# A minibinder against Desulfobacter polynucleotide kinase

This site on the polynucleotide kinase from Desulfobacter posed a problem of mixed chemistry. A helix rich in nonpolar side chains lay near lysines, aspartates and exposed backbone, so a binder had to cover a greasy surface while accommodating the polar groups around it.

Target sequence: MAVLKKKGGMLSVIKKFLTGMVHNWPDNTDTVSGSSAPGPWYGVDLDGTLAVWDENSTLSRIGAPIPSMVDMVLRMVDNGIRVKIFTARACDPAQIPKIQAWMNQNGLPDLEITNVKDYYMERLYDDRAIRVERNTGRIL

Starting binder, a three-helix design of 70 residues: SEDEEFAAKEALLLSFVEHLSREELEEAWEEYERFLRAVRRHGGYGALTPYEQKYYMVAFRVNKRVREKL

Co-folded model of the target and the binder:
């Protein structure tokens, strides 16, 4: 295999990789929302779980990322786990671009965002959740 | 395997990022931004097949290194 000896050639290989997945996609894709795809997923809450939420927080901003939670999400994605940001903010369409920008700024891929719990949610990471033992009514 | 092929590709691309000039890093970042916009027009990360999600994550981690060097 030819070795790329000039740095311009290295950039070209990177750019070819970046175009390789998307170059054949039609510009006017008949887009069905990807949120309808069936299959198991893990929900991760935003405010207070993935991002700091305190007494001074408002819905106009998203807090600083919590590094250990960002790392956990990245590990889950790397292991093939479908992760959705599960957040009350998703009830407001104006919040979606803000959450997307926040993920981009804070080292997360552009994950699905929802406020809908469906039959495929297998786990929930949420600072306000109280775990219940399956089938016994015991609070864990 | 598919995972081994992606890991090898990622390692290669990351090694290339270490040798890019600042101008080349900026170009790589701009190309990643175009890639991200194309994914969003296509229906977003969640609309990708499992193969495409792995591809996306290689692109994402390569770009993370690009940003770290800028």
């Amino acid at each position: 295999m030819a070795v790329l000896k000039k740095k311009g050639g290295m950039l070209s290989v990177i750019k070819k990789f970046l175009t390789g997945m998307v170059h054949n996609w039609p510009d006017n894709t008949d887009t069905v929302s990807g949120s309808s795809a069936p299959g198991p997923w893990y929900g991760v809450d935003l405010d207070g779980t993935l991002a700091v939420w305190d007494e001074n927080s408002t819905l106009s901003r998203i807090g600083a990322p919590i590094p250990s939670m960002v790392d956990m999400v990245l590990r889950m994605v790397d292991n093939g786990i479908r992760v959705k940001i599960f957040t009350a903010r998703a009830c407001d369409p104006a919040q979606i671009p803000k959450i997307q920008a926040w993920m981009n700024q804070n080292g997360l891929p552009d994950l699905e965002i929802t406020n809908v719990k469906d039959y495929y949610m297998e786990r929930l990471y949420d600072d306000r959740a109280i775990r219940v033992e399956r089938n016994t009514g015991r609070i864990l | 395997s598919e995972d081994e092929e992606f890991a090898a590709k990622e390692a290669l691309l990351l090694s290339f990022v270490e040798h890019l000039s600042r101008e080349e890093l900026e170009e790589a970042w701009e190309e990643y931004e175009r890639f991200l916009r194309a994914v969003r027009r296509h229906g977003g990360y969640g609309a990708l097949t499992p193969y495409e999600q792995k591809y996306y994550m290689v692109a994402f981690r390569v770009n993370k290194r690009v940003r770290e060097k800028l």

All structures and binding effects described here were computed, and none was measured. Each design was made from the best design so far and compared with it.

## Helix 3 and the middle of helix 2

With Pro50Arg, the binder was expected to bind more tightly. Pro50, early in helix 3, had no lasting contact with the target, whereas arginine reached far enough to brush the target's Val77, Asp78, Asn79 and Gly80. A positive side chain plausibly suited this helix end, with its aspartate and backbone carbonyls. The mutation was carried forward.

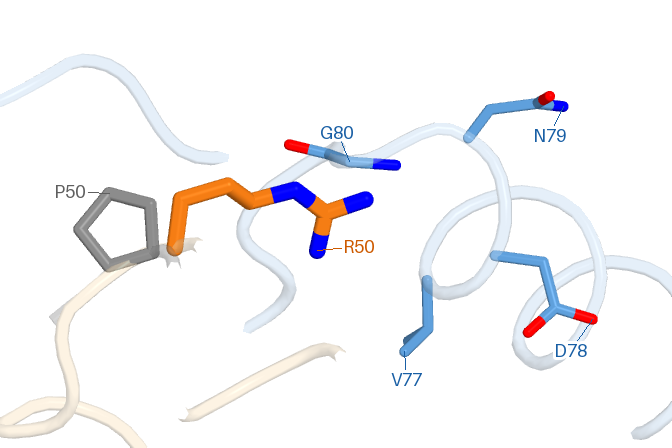
Pro50Arg beside target Val77, Asp78, Asn79 and Gly80, with the old side chain in gray, the new one in orange and target residues in blue. The close-ups each come from a single predicted structure, whose polar contacts are dashed; the discussion ignores those that don't recur across predictions.

Due to Glu31Gln, the modelled interaction was undermined. Both side chains lay against the target's Lys15 and Leu18 from helix 2, so the contacts did not explain the difference. Losing a negative charge near the lysine may have mattered in this design. Glu31 stayed.

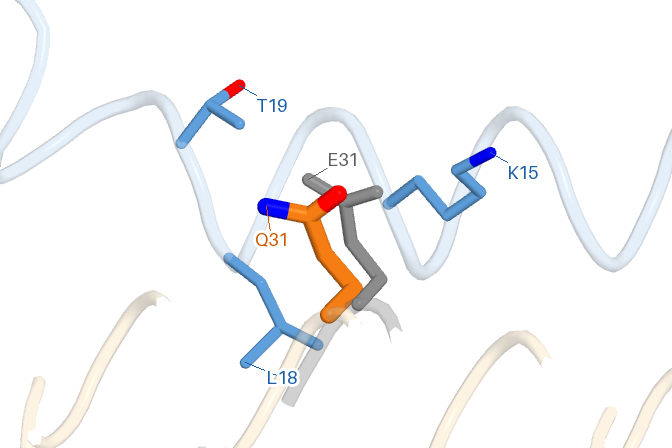
Glu31Gln near target Lys15, Leu18 and Thr19.

The Phe35Ala change was predicted to hurt binding badly. The helix 2 phenylalanine had covered the target's Leu18, Met21 and Val22, which alanine only grazed. The binder's Leu48 and Glu52 also lost contact with Met21. New contacts formed elsewhere, but apparently could not replace a large ring on this nonpolar patch, and Phe35 was retained.

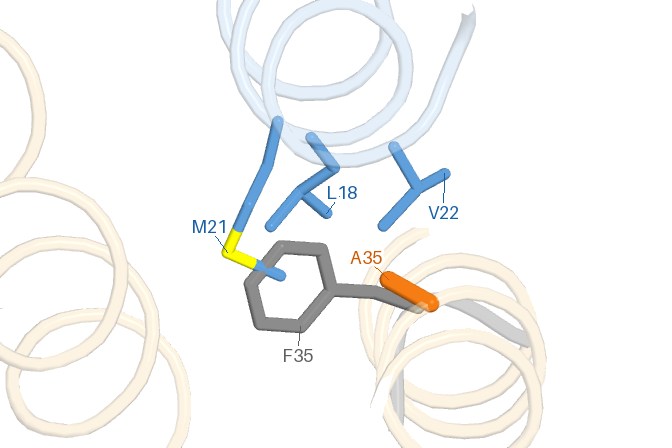
Phe35Ala facing target Leu18, Met21 and Val22.

Were the binder to carry Leu48Trp, its predicted affinity would fall. Leu48, in the loop before helix 3, had rested on the target's Met21 and Trp25. Tryptophan found no stable contact, and the binder's Arg67 lost its hydrogen bond to the backbone of target Asn104. The indole was probably too bulky for the space leucine filled, and it was not kept.

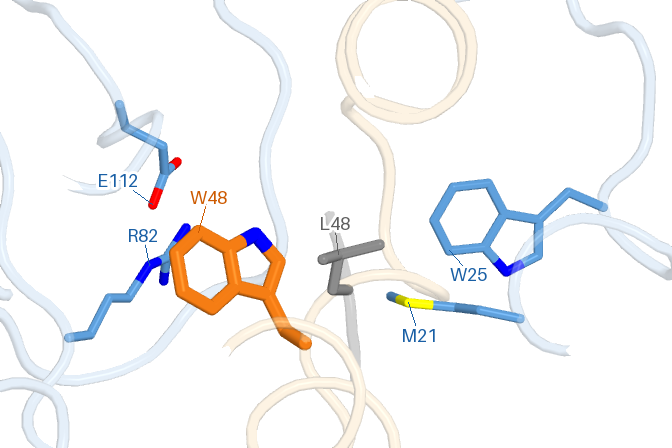
Leu48Trp with target Met21, Trp25, Arg82 and Glu112.

With Phe60Ile, the binder was expected to bind more tightly. This helix 3 position kept its contacts with the target's Gly107 and Pro109 but gave up Leu108. Elsewhere, the binder's Leu36 met target Asn104, Tyr45 met Val77, and Arg40 gained a hydrogen bond to the backbone of Gln100. The smaller side chain may have let the binder settle closer. Ile60 joined Arg50 in the best design so far.

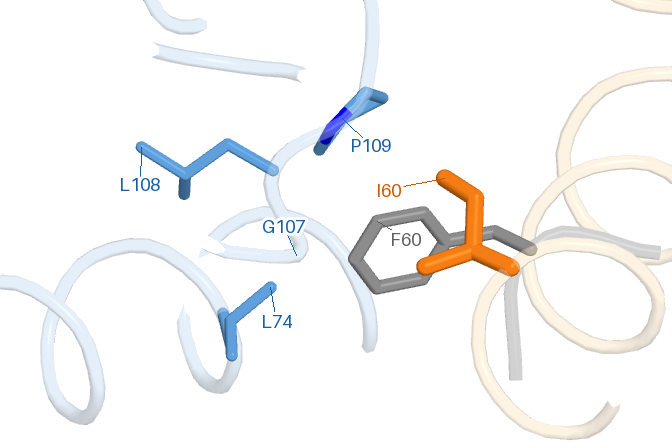
Phe60Ile beside target Leu74, Gly107, Leu108 and Pro109.

## Along the target's nonpolar helix

Under Glu31Gln, now made alongside Ile60, the modelled interaction was essentially undisturbed. Glutamine again matched glutamate's contacts with the target's Lys15 and Leu18. The earlier penalty did not recur, suggesting that the charge here was not consistently needed. The best design so far remained unchanged.

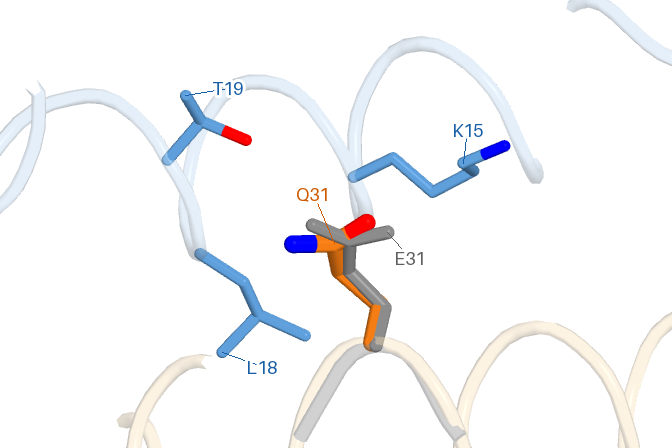
Glu31Gln in the Ile60 background, near target Lys15, Leu18 and Thr19.

The Phe16His change was predicted to be about neutral for binding. In helix 1, phenylalanine had touched the target's Leu4, Met10 and Val13, while histidine traded Leu4 for Ile14. A smaller, more polar ring seemed able to do a similar job. The mutation was not adopted at this point.

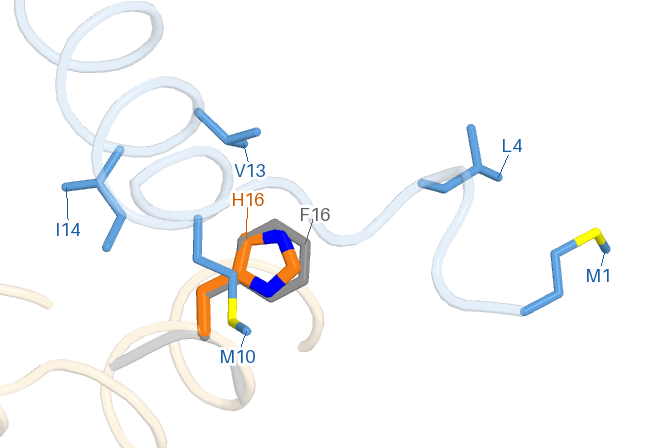
Phe16His with target Leu4, Met10, Val13 and Ile14.

Were the binder to carry Glu24Val, its predicted affinity would fall sharply. Glu24, early in helix 2, had lain against the target's Lys7 and Leu11, and valine reached only Leu11. The binder's Leu20 also lost Leu11, while Glu33 and Leu36 lost target Asn104. A short, branched residue probably offered too little reach and no charge to complement the lysine. Glu24 stayed.

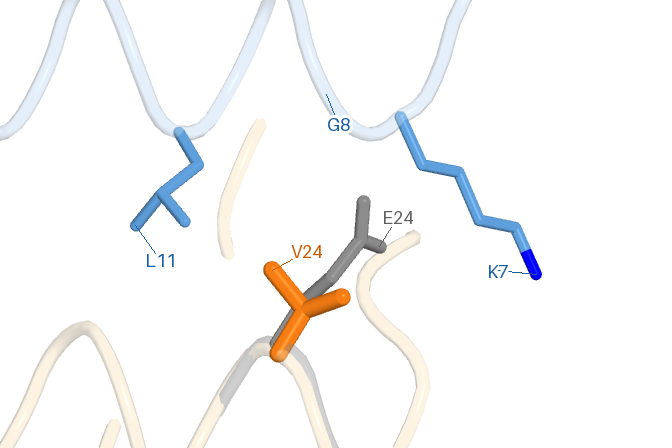
Glu24Val near target Lys7, Gly8 and Leu11.

With Leu20Val, the binder was expected to bind less tightly. From the loop after helix 1, leucine had spanned the target's Met10, Leu11 and Ile14, but valine kept only Met10. Hydrogen bonds around target Gln100 and Asn104 were also lost or rearranged. Nonpolar character apparently needed enough length to go with it, and Leu20 was retained.

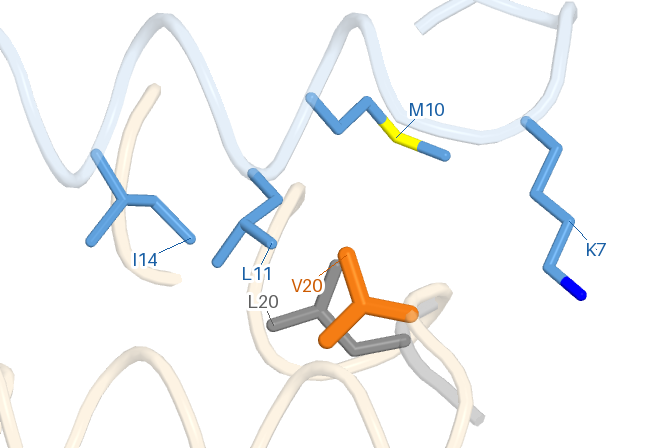
Leu20Val facing target Met10, Leu11 and Ile14.

Due to Leu12Gln/Phe16His/Glu31Gln, the modelled interaction was reinforced. In helix 1, Gln12 grazed the target's Val13, where leucine had made no persistent contact. His16 again exchanged Leu4 for Ile14, Gln31 stayed on Lys15 and Leu18, and the binder's Tyr56 lost some packing against target Asp110. These modest shifts did not clearly explain the gain. Phe16His and Glu31Gln had each been neutral on this background, but Leu12Gln was never made alone, so its effect could not be separated from that of the combination. All three were carried forward.

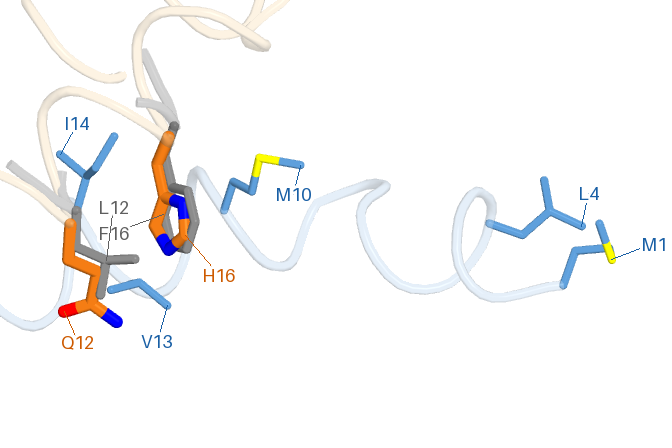
Phe16His and Leu12Gln near target Met10, Val13 and Ile14.

## Helix 3, the preceding loop and the end of helix 2

The His42Phe/Ala47Glu/Tyr55Phe change was predicted to hurt binding severely. Phe42 kept histidine's contact with the target's Trp25, and Glu47 formed a new hydrogen bond with target Ser36. Phe55 still lay on target Phe17 and Met21 but could not make tyrosine's hydrogen bond to the Phe17 backbone. The binder's Leu20 and Tyr32 also lost target Ile14 and Leu18, respectively. This design could not apportion the loss among its mutations, and none was kept.

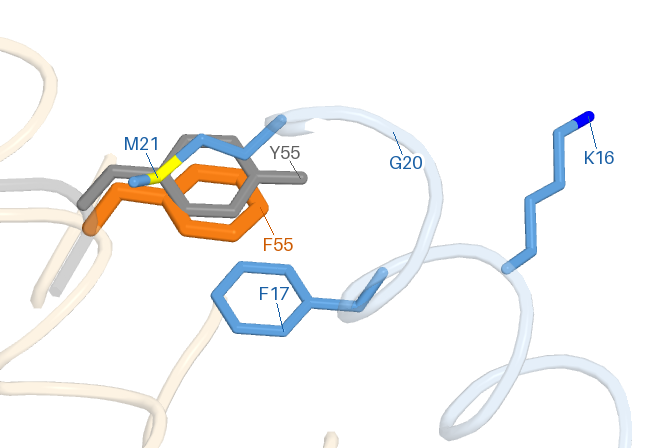
Tyr55Phe, one of three mutations in this design, with target Phe17, Gly20 and Met21.

Were the binder to carry Arg61His, its predicted affinity would drop steeply. Arg61 in helix 3 had formed a salt bridge with the target's Asp78, whereas histidine made no lasting contact. Being shorter and mostly uncharged, it presumably could neither reach the carboxylate nor balance it. Arg61 stayed.

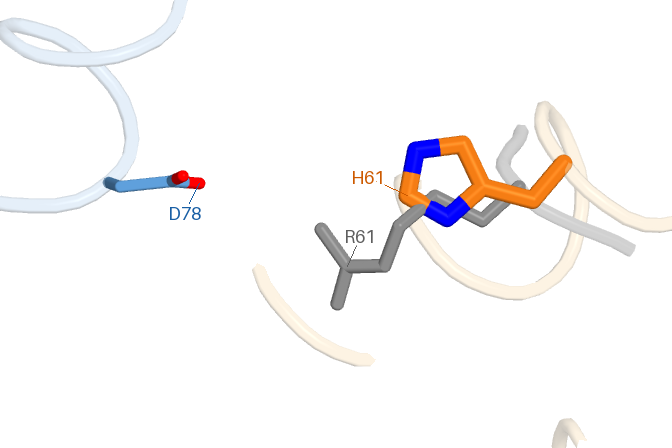
Arg61His opposite target Asp78.

With Tyr55Phe alone, the binder was expected to bind less tightly. The ring kept the target's Phe17 and Met21 and added Gly20, but the hydrogen bond to the Phe17 backbone was gone, as was the contact of binder Leu20 with target Ile14. The hydroxyl therefore seemed useful, and Tyr55 was retained. The loss was smaller than in the triple mutant, implying that the other mutations there had added to it.

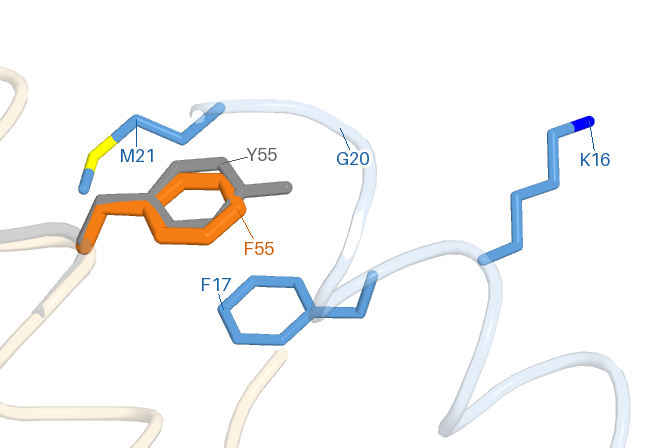
Tyr55Phe on its own, beside target Lys16, Phe17, Gly20 and Met21.

Due to Ala47Val, the modelled interaction was strongly undermined. Alanine in this loop had no regular partner, while valine touched the target's Ser36, and the binder's Arg40 lost its hydrogen bond to the Gln100 backbone. Valine and glutamate had both reached Ser36 in designs that fared much worse, so extra bulk here may have disturbed the loop's fit. Ala47 stayed.

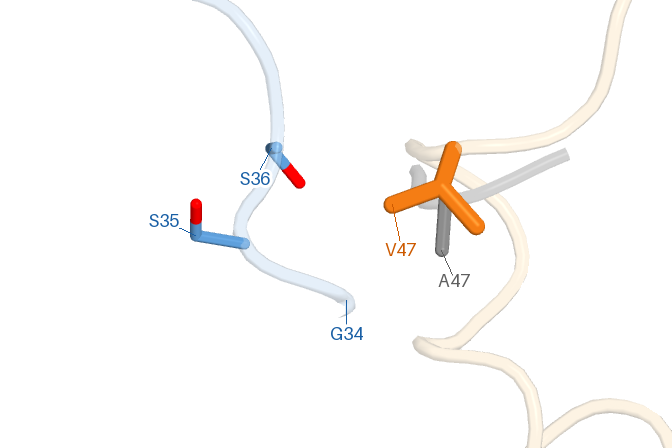
Ala47Val near target Gly34, Ser35 and Ser36.

The Arg40Met change was predicted to hurt binding greatly. From helix 2, arginine had formed a salt bridge with the target's Asp110 and a hydrogen bond to the backbone of Gln100. Methionine lay against both residues but supplied neither interaction, and the binder's Tyr45 and Tyr56 rearranged their bonds to Asp110. The charged tip appeared to be what mattered, and Arg40 was retained.

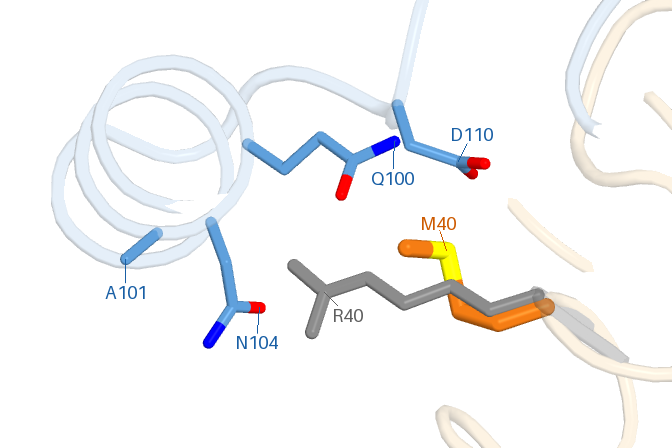
Arg40Met with target Gln100, Asn104 and Asp110.

## Helix 1 and the start of helix 2

Were the binder to carry Val17Pro, its predicted affinity would fall sharply. Valine had only skimmed the target's Ile14, and proline lost even that. More tellingly, the binder's His16 lost target Val13 and Ile14, and His19 lost Met10. Proline lacks a backbone NH and probably distorted helix 1, displacing its neighbors. It was not kept.

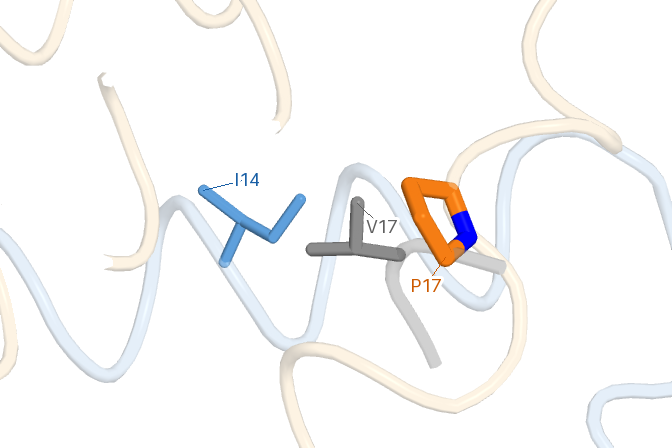
Val17Pro near target Ile14.

With His16Arg, the binder was expected to bind far less tightly. Arginine kept the target's Met10 and Val13 but lost Ile14, and the binder's Glu33 and Arg40 lost hydrogen bonds to target Asn104 and Gln100. Since phenylalanine and histidine had both served here, this nonpolar patch seemed to prefer a ring to a flexible, charged chain. His16 stayed.

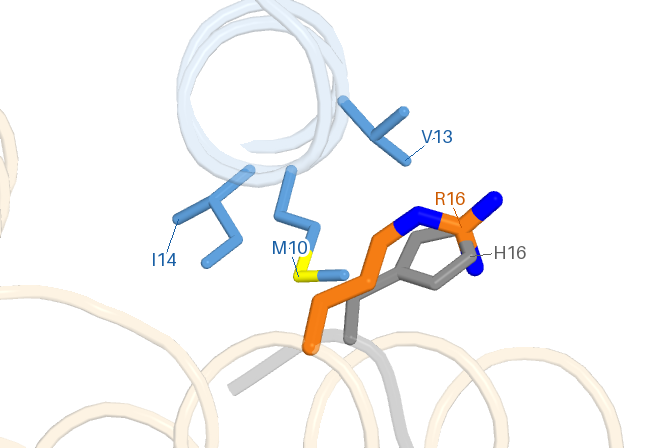
His16Arg facing target Met10, Val13 and Ile14.

Due to Glu27Leu, the modelled interaction was badly undermined. Glu27 in helix 2 had both rested on the target's Leu11 and formed a salt bridge with Lys15. Leucine preserved only the packing, and the same distant hydrogen bonds from binder Glu33 and Arg40 disappeared. Added nonpolar surface apparently could not replace the charge pair, so Glu27 was retained.

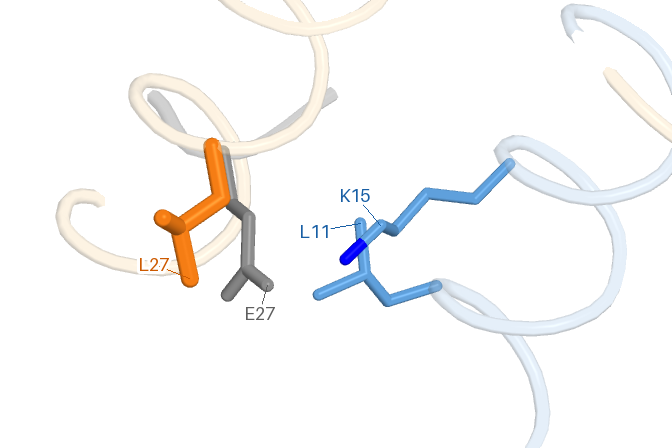
Glu27Leu beside target Leu11 and Lys15.

## The whole interface

The best design overall carried Leu12Gln/Phe16His/Glu31Gln/Pro50Arg/Phe60Ile. It was predicted to bind far better than the starting binder, with a confidently modelled interface in which Arg50 formed hydrogen bonds to the backbone of target Val77 and Asp78.

Its sequence: SEDEEFAAKEAQLLSHVEHLSREELEEAWEQYERFLRAVRRHGGYGALTRYEQKYYMVAIRVNKRVREKL

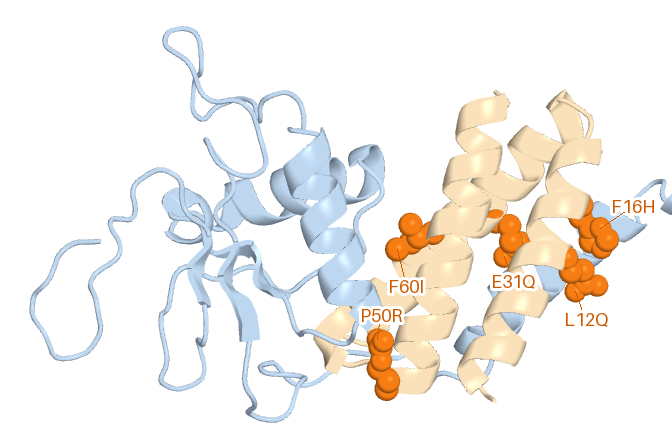
The whole complex, with the target in pale blue, the binder in pale orange and side chains that differ from the start as orange spheres.

The predictions favored well-fitted side chains along the target's nonpolar helix. On the binder, that meant a ring at position 16, leucine at 20 and 48, and a large nonpolar group at 35. Tyrosine at 55 combined packing with a backbone hydrogen bond, and isoleucine at 60 suited target Gly107 and Pro109 better than phenylalanine did.

Around this core, they favored long, charged residues: binder Arg40 against target Asp110, Arg61 against Asp78, Arg50 at the nearby backbone, Glu27 against Lys15, and Glu24 near Lys7 and Leu11. Binder position 31 could do without its charge in the later designs.

The predictions argued against removing salt bridges, shrinking positions 20 and 35, enlarging loop positions 47 and 48, placing arginine at 16, or putting proline at 17 within helix 1.